# Substitutions in a nanobody against a Bacteroidales DAGKc protein

The target was a DAGKc domain-containing protein from Bacteroidales bacterium.

Target sequence: MEKPGTFPEWCAIFNPNAGNCKGSKDRDRISDVLGRNGIRFTSLTTTGRGQAKEFTREILAKGYRKIISIGGDGTLHEIINGVFTQDHCLPKEVTIGLVPVGTGNDWGRMFGIPLVYEGAAGVIREGKKLIQ

Starting nanobody, numbered sequentially along the chain: QVQLVESGGGLVQAGGSLRLSCAASRSIISGYTVGWYRQAPGKQRELVADILLSGGAMYADSVKGRFTIARDNAKNTAYLQMNSLKPEDTAVYYCNAHKSRSPSDQLWGQGTQVTVSS

In silico complex, binder last:
């Protein structure tokens, strides 16, 4: 008998307003790129400042340990704050993958936004350059 | 003992909609994370959607934008609105409520069949 109930390894926290709403505009593209790289995930979408921190605390309580930050530096900062302000697990047990969306992203300016997303998905797939 | 009872399943053509309900026998919905899982023949039971205590709705990527989870605490009922249904959505849908990862803190319904024809 298989275990009751499975869920994807990753939880993605989307900020649709990152980079002057580039998060909202690119949402389907980002999801497609992650899926093409074999990354299975559930998603939560923020609607205001501070929500990414609260969501992080809740999903760690549920047992998630792998989080994808989809947004800019503010989204990542809130997720990190969520990890360090809860006691369900040690921060070192948490893995954060990053899909940057923002106006100050130098890599996006050099290589174009679609290549940034492909690069981020590859890093997540391979487990390299993950925040702990 | 608290029981969860699903309803609203049935046969629907592709592109159609269904609304699943999960009624709890007593007032627990507001204190629990409530979710929906589904299991197609020969496959593992997989998460479809959860609604967090904060009200945040979490979705599997395959259903995002088509399915909406909600709860009505006054009726001790959670709902899954399923729009733009596809044949691959065919499965038995189970309601789940839990407070923690512990199996003893989890409640499961008996399931309701959803069949989407092409």
């Amino acid at each position: 008998m298989e275990k009751p109930g499975t869920f994807p390894e990753w939880c993605a926290i989307f900020n649709p307003n990152a980079g002057n709403c580039k998060g909202s505009k690119d949402r389907d593209r980002i999801s497609d790129v992650l899926g093409r790289n074999g990354i299975r995930f559930t998603s939560l979408t923020t609607t205001g400042r501070g929500q990414a921190k609260e969501f992080t605390r809740e999903i760690l309580a549920k047992g998630y340990r792998k989080i994808i930050s989809i947004g800019g530096d503010g989204t990542l900062h809130e997720i990190i704050n969520g990890v360090f302000t809860q006691d369900h697990c040690l921060p070192k047990e948490v893995t954060i993958g990053l899909v940057p969306v923002g106006t100050g992203n130098d890599w996006g300016r050099m290589f174009g936004i679609p290549l940034v997303y492909e690069g981020a998905a590859g890093v997540i797939r391979e487990g390299k350059k993950l925040i702990q | 003992q608290v029981q969860l009872v699903e309803s609203g399943g049935g046969l629907v053509q592709a592109g159609g909609s269904l609304r699943l309900s999960c009624a709890a026998s007593r007032s627990i919905i507001s204190g629990y994370t409530v979710g929906w899982y589904r299991q197609a023949p020969g496959k593992q039971r997989e998460l479809v959607a959860d609604i967090l205590l904060s009200g945040g709705a979490m979705y599997a990527d395959s259903v995002k934008g088509r399915f909406t989870i909600a709860r009505d605490n006054a009726k001790n009922t959670a709902y899954l609105q399923m729009n733009s249904l596809k044949p691959e959505d065919t499965a038995v849908y189970y309601c789940n409520a839990h407070k923690s990862r512990s199996p003893s803190d989890q409640l499961w319904g008996q399931g309701t069949q959803v069949t989407v024809s092409s």

Nothing was measured in the lab: both the structures and the effects of substitutions are computational predictions.

## G56R

G56, in the nanobody's CDR2, only grazed the target's L44 and F55. With arginine there, the modelled interface deteriorated. R56 lay against both residues and formed salt bridges with target E54 and E58, but framework R45 lost its backbone hydrogen bonds to target T6. Fitting the long side chain may have cost more than it gained, and the starting design remained the reference.

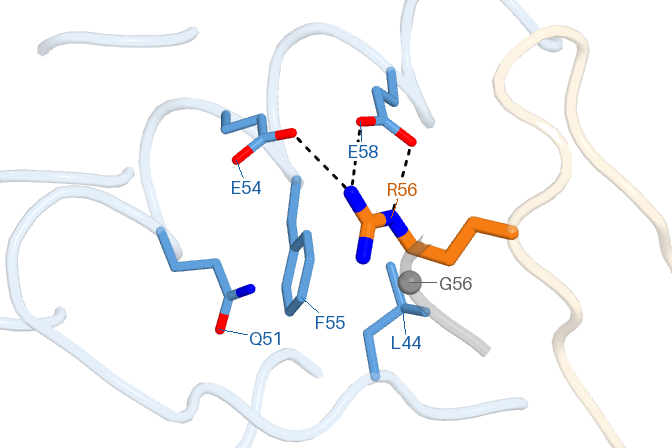
G56R near target L44, E54, F55 and E58, with the old residue gray, the new one orange and the target blue. In every panel, a dashed line is a polar contact in that particular model; the text follows the consensus of the predictions, so the two can differ.

## T33E + L52H + M58R

All three original residues touched the target's K62: T33 from CDR1, L52 and M58 from CDR2. L52 also met target L44 and E58, while M58 reached T42, L44 and Y64. The predicted effect was strongly negative, leaving no reliable pose. Polar and charged groups probably suited this largely nonpolar packing poorly, though no single substitution could be blamed.

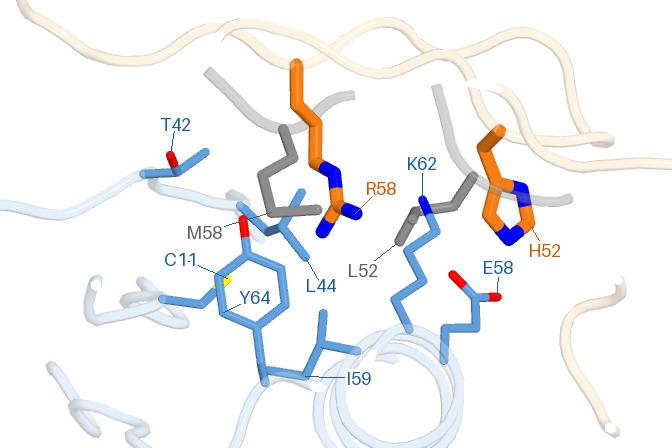
L52H and M58R with target T42, L44, E58, K62 and Y64.

## L52N

Here only L52 changed, giving up the leucine that rested against target L44, E58 and K62. This was predicted to weaken binding greatly, and the model could not place the nanobody with confidence. A small amide was probably a poor partner for L44 and the carbon stems of the two charged residues.

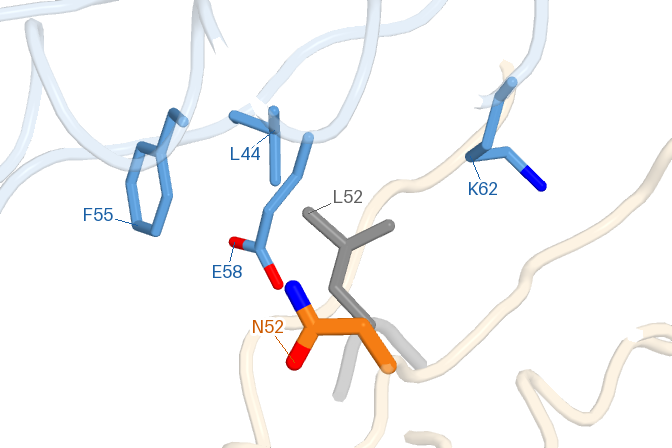
L52N laid onto the earlier design's pose, beside target L44, F55, E58 and K62.

## M58T

The nanobody's M58 stretched across target T42, L44, K62 and Y64. Threonine was predicted to be highly deleterious, and no trustworthy pose emerged. One plausible reason was that it brought a hydroxyl into a site that preferred nonpolar contact.

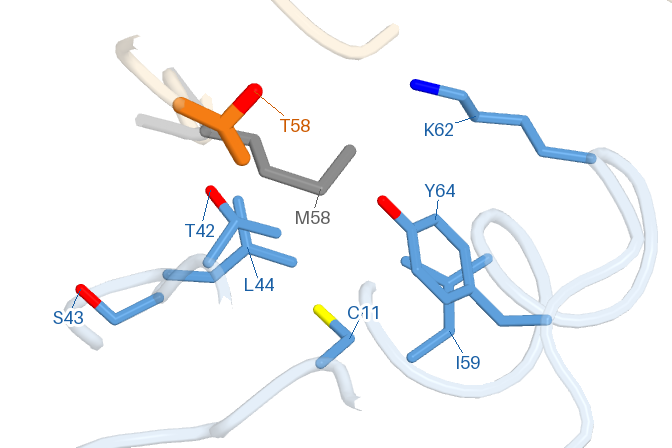
M58T among target T42, L44, K62 and Y64.

## H98F

H98, in CDR3, was hydrogen-bonded to the target's K62. Phenylalanine was predicted to be beneficial, and this design became the reference. The ring gave up that bond and settled against target A61 and K62, suggesting that covering the alanine and the lysine's hydrocarbon chain was worth more.

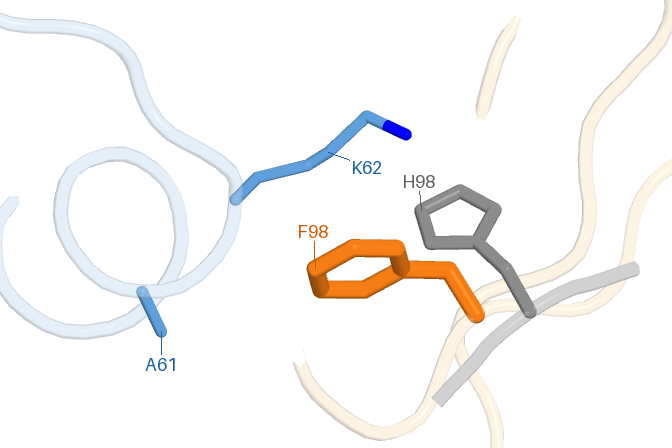
H98F next to target A61 and K62.

## L52F

In the new reference, the nanobody's L52 contacted target L44 and E58. The modelled interface improved with phenylalanine, which was carried forward. F52 kept those partners and added I59 and K62 on the target helix, although neighboring L53 lost a backbone hydrogen bond to E58. The larger ring seemed to fill the space between strand and helix more completely.

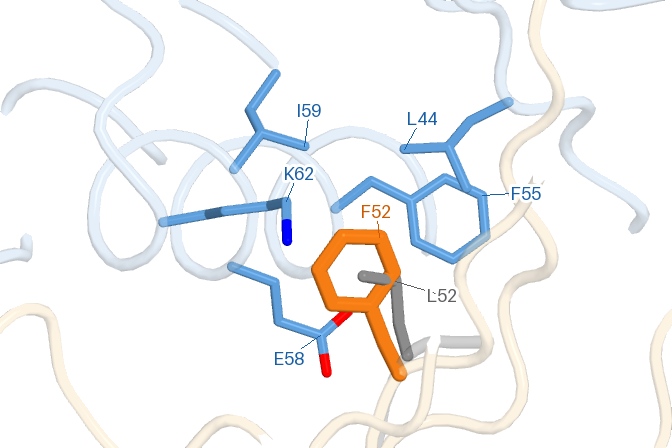
L52F with target L44, E58, I59 and K62.

## S54R

S54, in CDR2, hydrogen-bonded to target E58 through both its side chain and its backbone. Arginine was expected to hurt badly. R54 instead lay against target E54 and made a backbone hydrogen bond to Q51, while the pose shifted and framework contacts with target G5 and T6 were lost. Despite its complementary charge, arginine was apparently too large to take over serine's role.

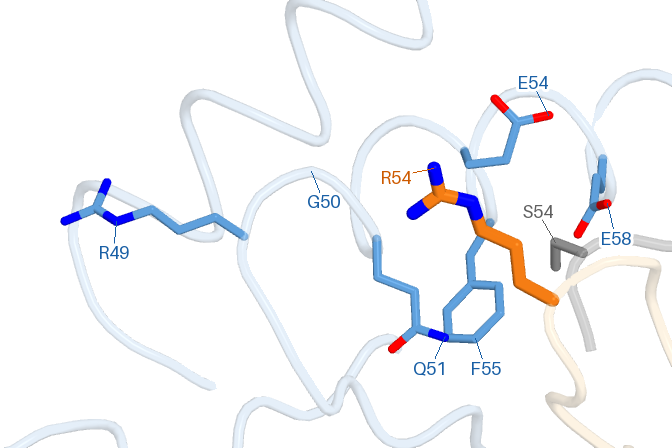
S54R near target Q51, E54, F55 and E58.

## S54T

Threonine added just a methyl group to the same E58-binding serine. The predicted effect was negative, though less severe than with arginine. T54 touched target E58 and kept a hydrogen bond to it, but lost the backbone one, and framework D61 lost its backbone bond to target F41. Even a small branch may have disturbed the loop's fit, so serine stayed.

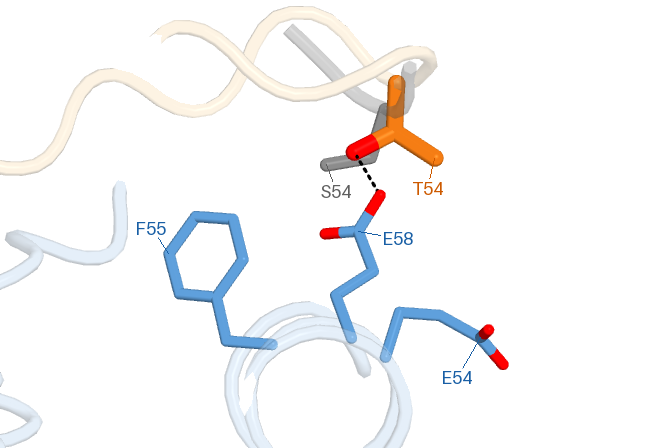
S54T beside target E54, F55 and E58.

## A57L + M58V + S100Y

In CDR2, A57 brushed target S43, L44 and T45, and M58 contacted C11, T42, L44, K62 and Y64. In CDR3, S100 had no consistent partner. The combination was predicted to strengthen binding and became the reference.

L57 remained peripheral, and V58 retained only target T42 and L44. Y100 lay against target R57, E58, A61 and H88, with a backbone hydrogen bond to H88, and the nanobody's P103 gained contact with A61 and H88. Meanwhile, its Y59 and D61 lost backbone bonds to the target strand. No substitution could be credited alone. Valine resembles threonine in shape, so its acceptance hinted that polarity had been the trouble with M58T, although the surrounding sequence now differed.

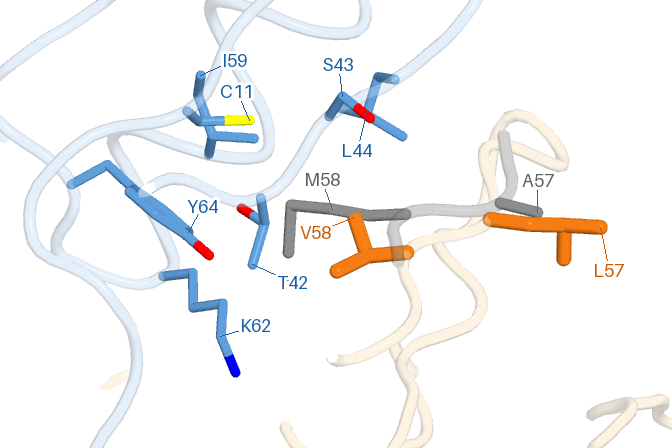
A57L and M58V with target T42, S43, L44, K62 and Y64.

## L107Y

L107, late in CDR3, made no lasting contact with the target. Tyrosine was predicted to be neutral and was not kept. It found no partner either, which probably explained the lack of effect.

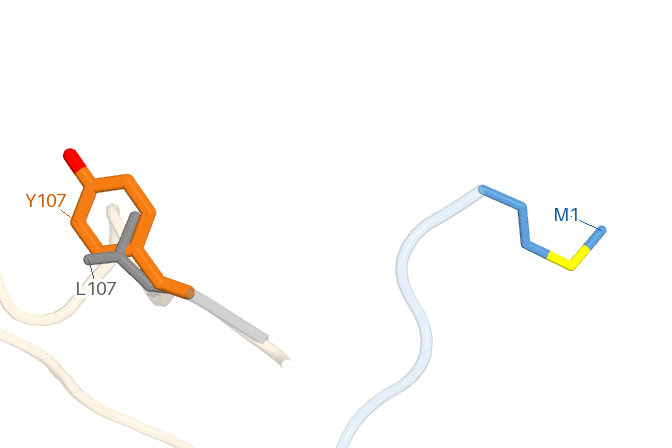
L107Y with the target's M1.

## L57G + V58F + Y100F

The nanobody's L57 skimmed target S43 and L44, V58 sat against T42 and L44, and Y100 covered R57, E58, A61 and H88. The modelled interface deteriorated sharply, with no dependable pose left to inspect. Glycine might have loosened CDR2, or a rigid ring at 58 might have crowded the target strand, but these could not be separated from the loss of the tyrosine hydroxyl.

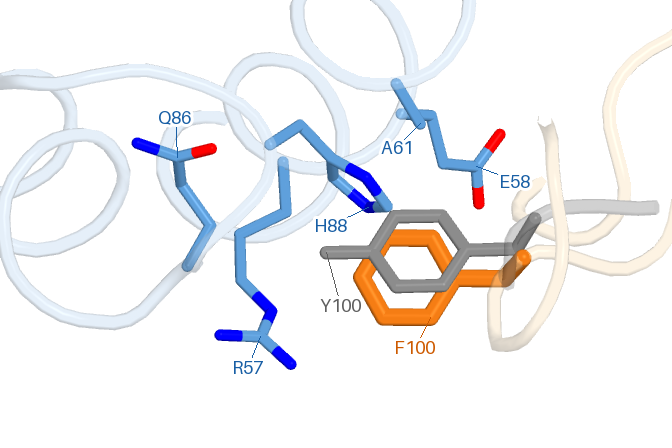
Y100F with target R57, E58, A61 and H88.

## R101L

R101, in CDR3, made only glancing contact with target H88. Leucine was expected to neither help nor hurt, and the reference stood. L101 was just as marginal, so the charge here seemed to matter little.

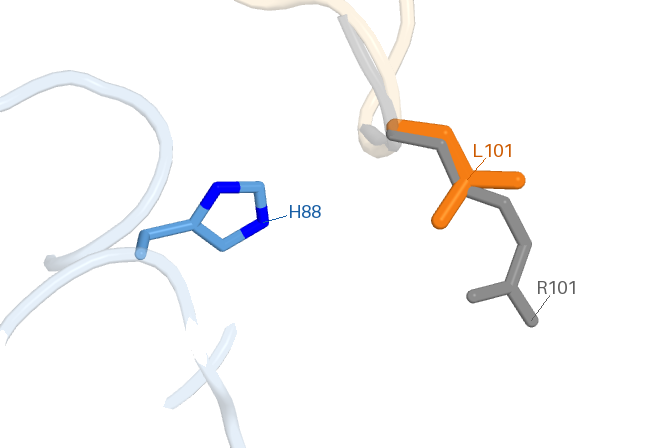
R101L near the target's H88.

## Q106D

Q106, also in CDR3, had no regular partner on the target. Aspartate left predicted binding essentially unchanged and was not adopted. D106 likewise stayed out of the interface, presumably giving its charge little to act on.

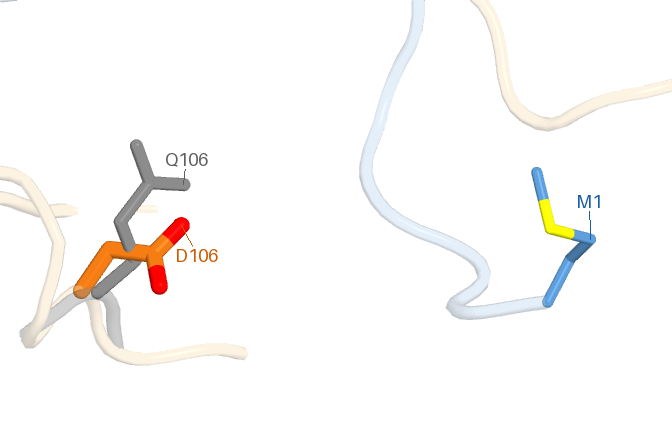
Q106D with the target's M1.

## Y100W + R101L + P103S

Within CDR3, Y100 contacted target R57, E58, A61 and H88, R101 grazed H88, and P103 rested on A61 and H88. Together, the substitutions were predicted to be deleterious and were dropped. W100 kept the helix contacts and the backbone bond to H88 but no longer packed against that histidine, while L101 and S103 had no stable contacts. Since R101L alone had been neutral, the bulkier ring or the loss of proline's rigidity seemed the likelier cause.

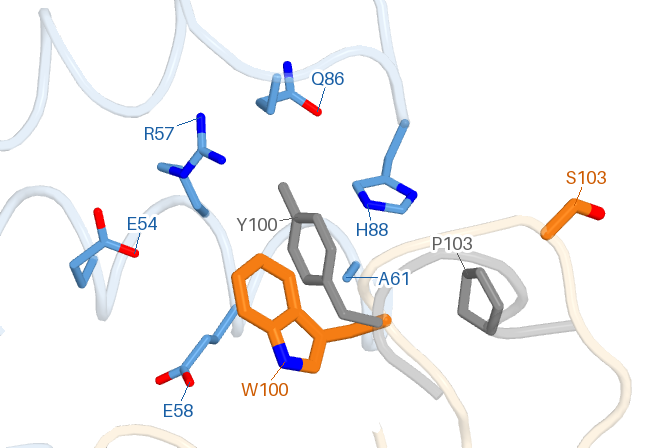
Y100W and P103S with target R57, E58, A61 and H88.

## F52N + S54H + F98Q

The nanobody's F52 nestled among target L44, E58, I59 and K62, S54 touched F55 and bonded to E58, and F98 leaned on K62. The predicted effect was severely negative, and no credible pose remained. Asparagine at 52 and larger residues at 54 had already fared poorly on their own, so several losses may have combined. The share due to F98Q was unknown.

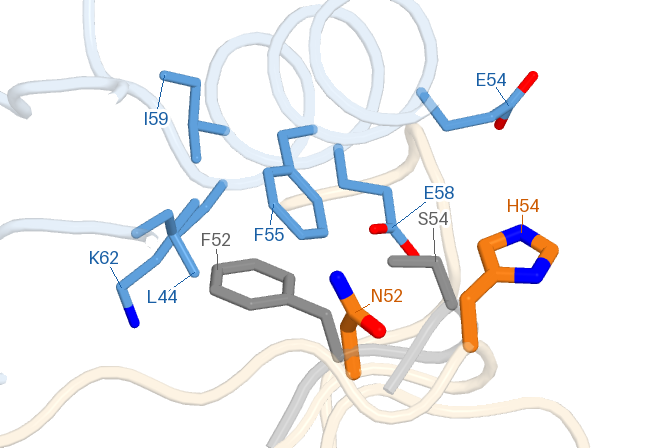
F52N and S54H laid onto the earlier design's pose, with target L44, F55, E58, I59 and K62.

## Y100T

Threonine replaced the CDR3 tyrosine that spanned target R57, E58, A61 and H88. The change was predicted to be neutral, so the reference was retained. T100 merely brushed A61 and H88, the nanobody's P103 lost contact with both, and its D50 no longer packed against target K62. The contacts did not explain why this cost so little, but the result suggested that the tyrosine was dispensable.

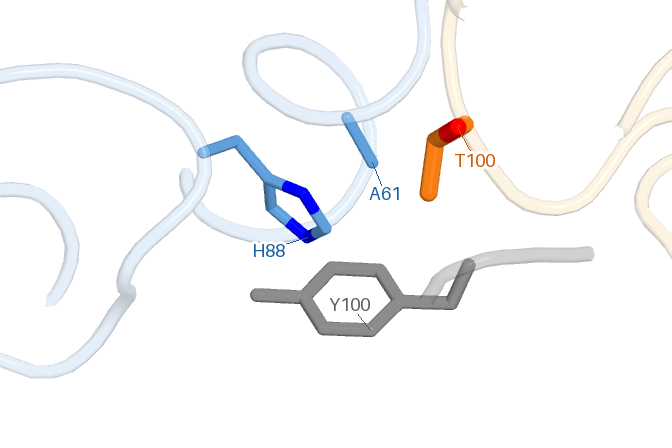
Y100T near target A61 and H88, with the old binder laid onto the new pose.

## The resulting nanobody

The best design carried L52F + A57L + M58V + H98F + S100Y. Its interface was confidently modelled, and it was predicted to bind far better than the starting nanobody.

Final sequence: QVQLVESGGGLVQAGGSLRLSCAASRSIISGYTVGWYRQAPGKQRELVADIFLSGGLVYADSVKGRFTIARDNAKNTAYLQMNSLKPEDTAVYYCNAFKYRSPSDQLWGQGTQVTVSS

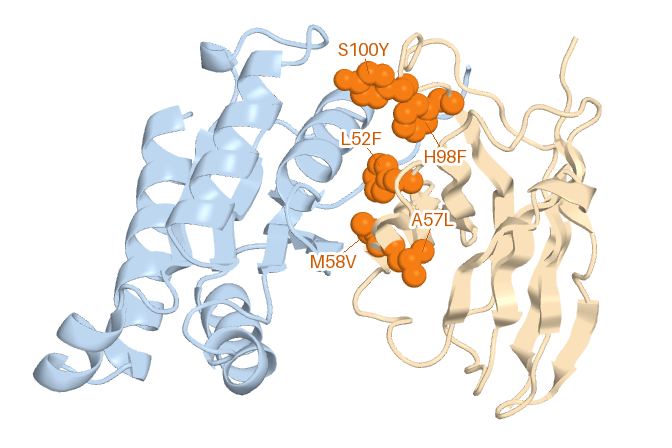
The final complex, with the target pale blue, the nanobody pale orange and the substituted side chains as orange spheres.

## What this target wants from a binder

The predictions favored nonpolar packing around the target's L44 and the helix bearing E58, I59, A61 and K62. On the nanobody, that meant phenylalanine at 52 and 98, and methionine or valine at 58, facing target T42 and L44. Serine suited position 54, where it hydrogen-bonded to target E58.

The final model also relied on positions that were never varied. The nanobody's D50 formed a salt bridge with target K62, while framework Y37, Q44, R45 and L47 held the target's N-terminal loop, partly through backbone bonds to T6. Position 100 accepted tyrosine or threonine, and the single changes at 101, 106 and 107 made little difference.

The predictions argued against polar residues at 52 or 58, anything larger than serine at 54, and arginine at 56, even with acidic target residues within reach.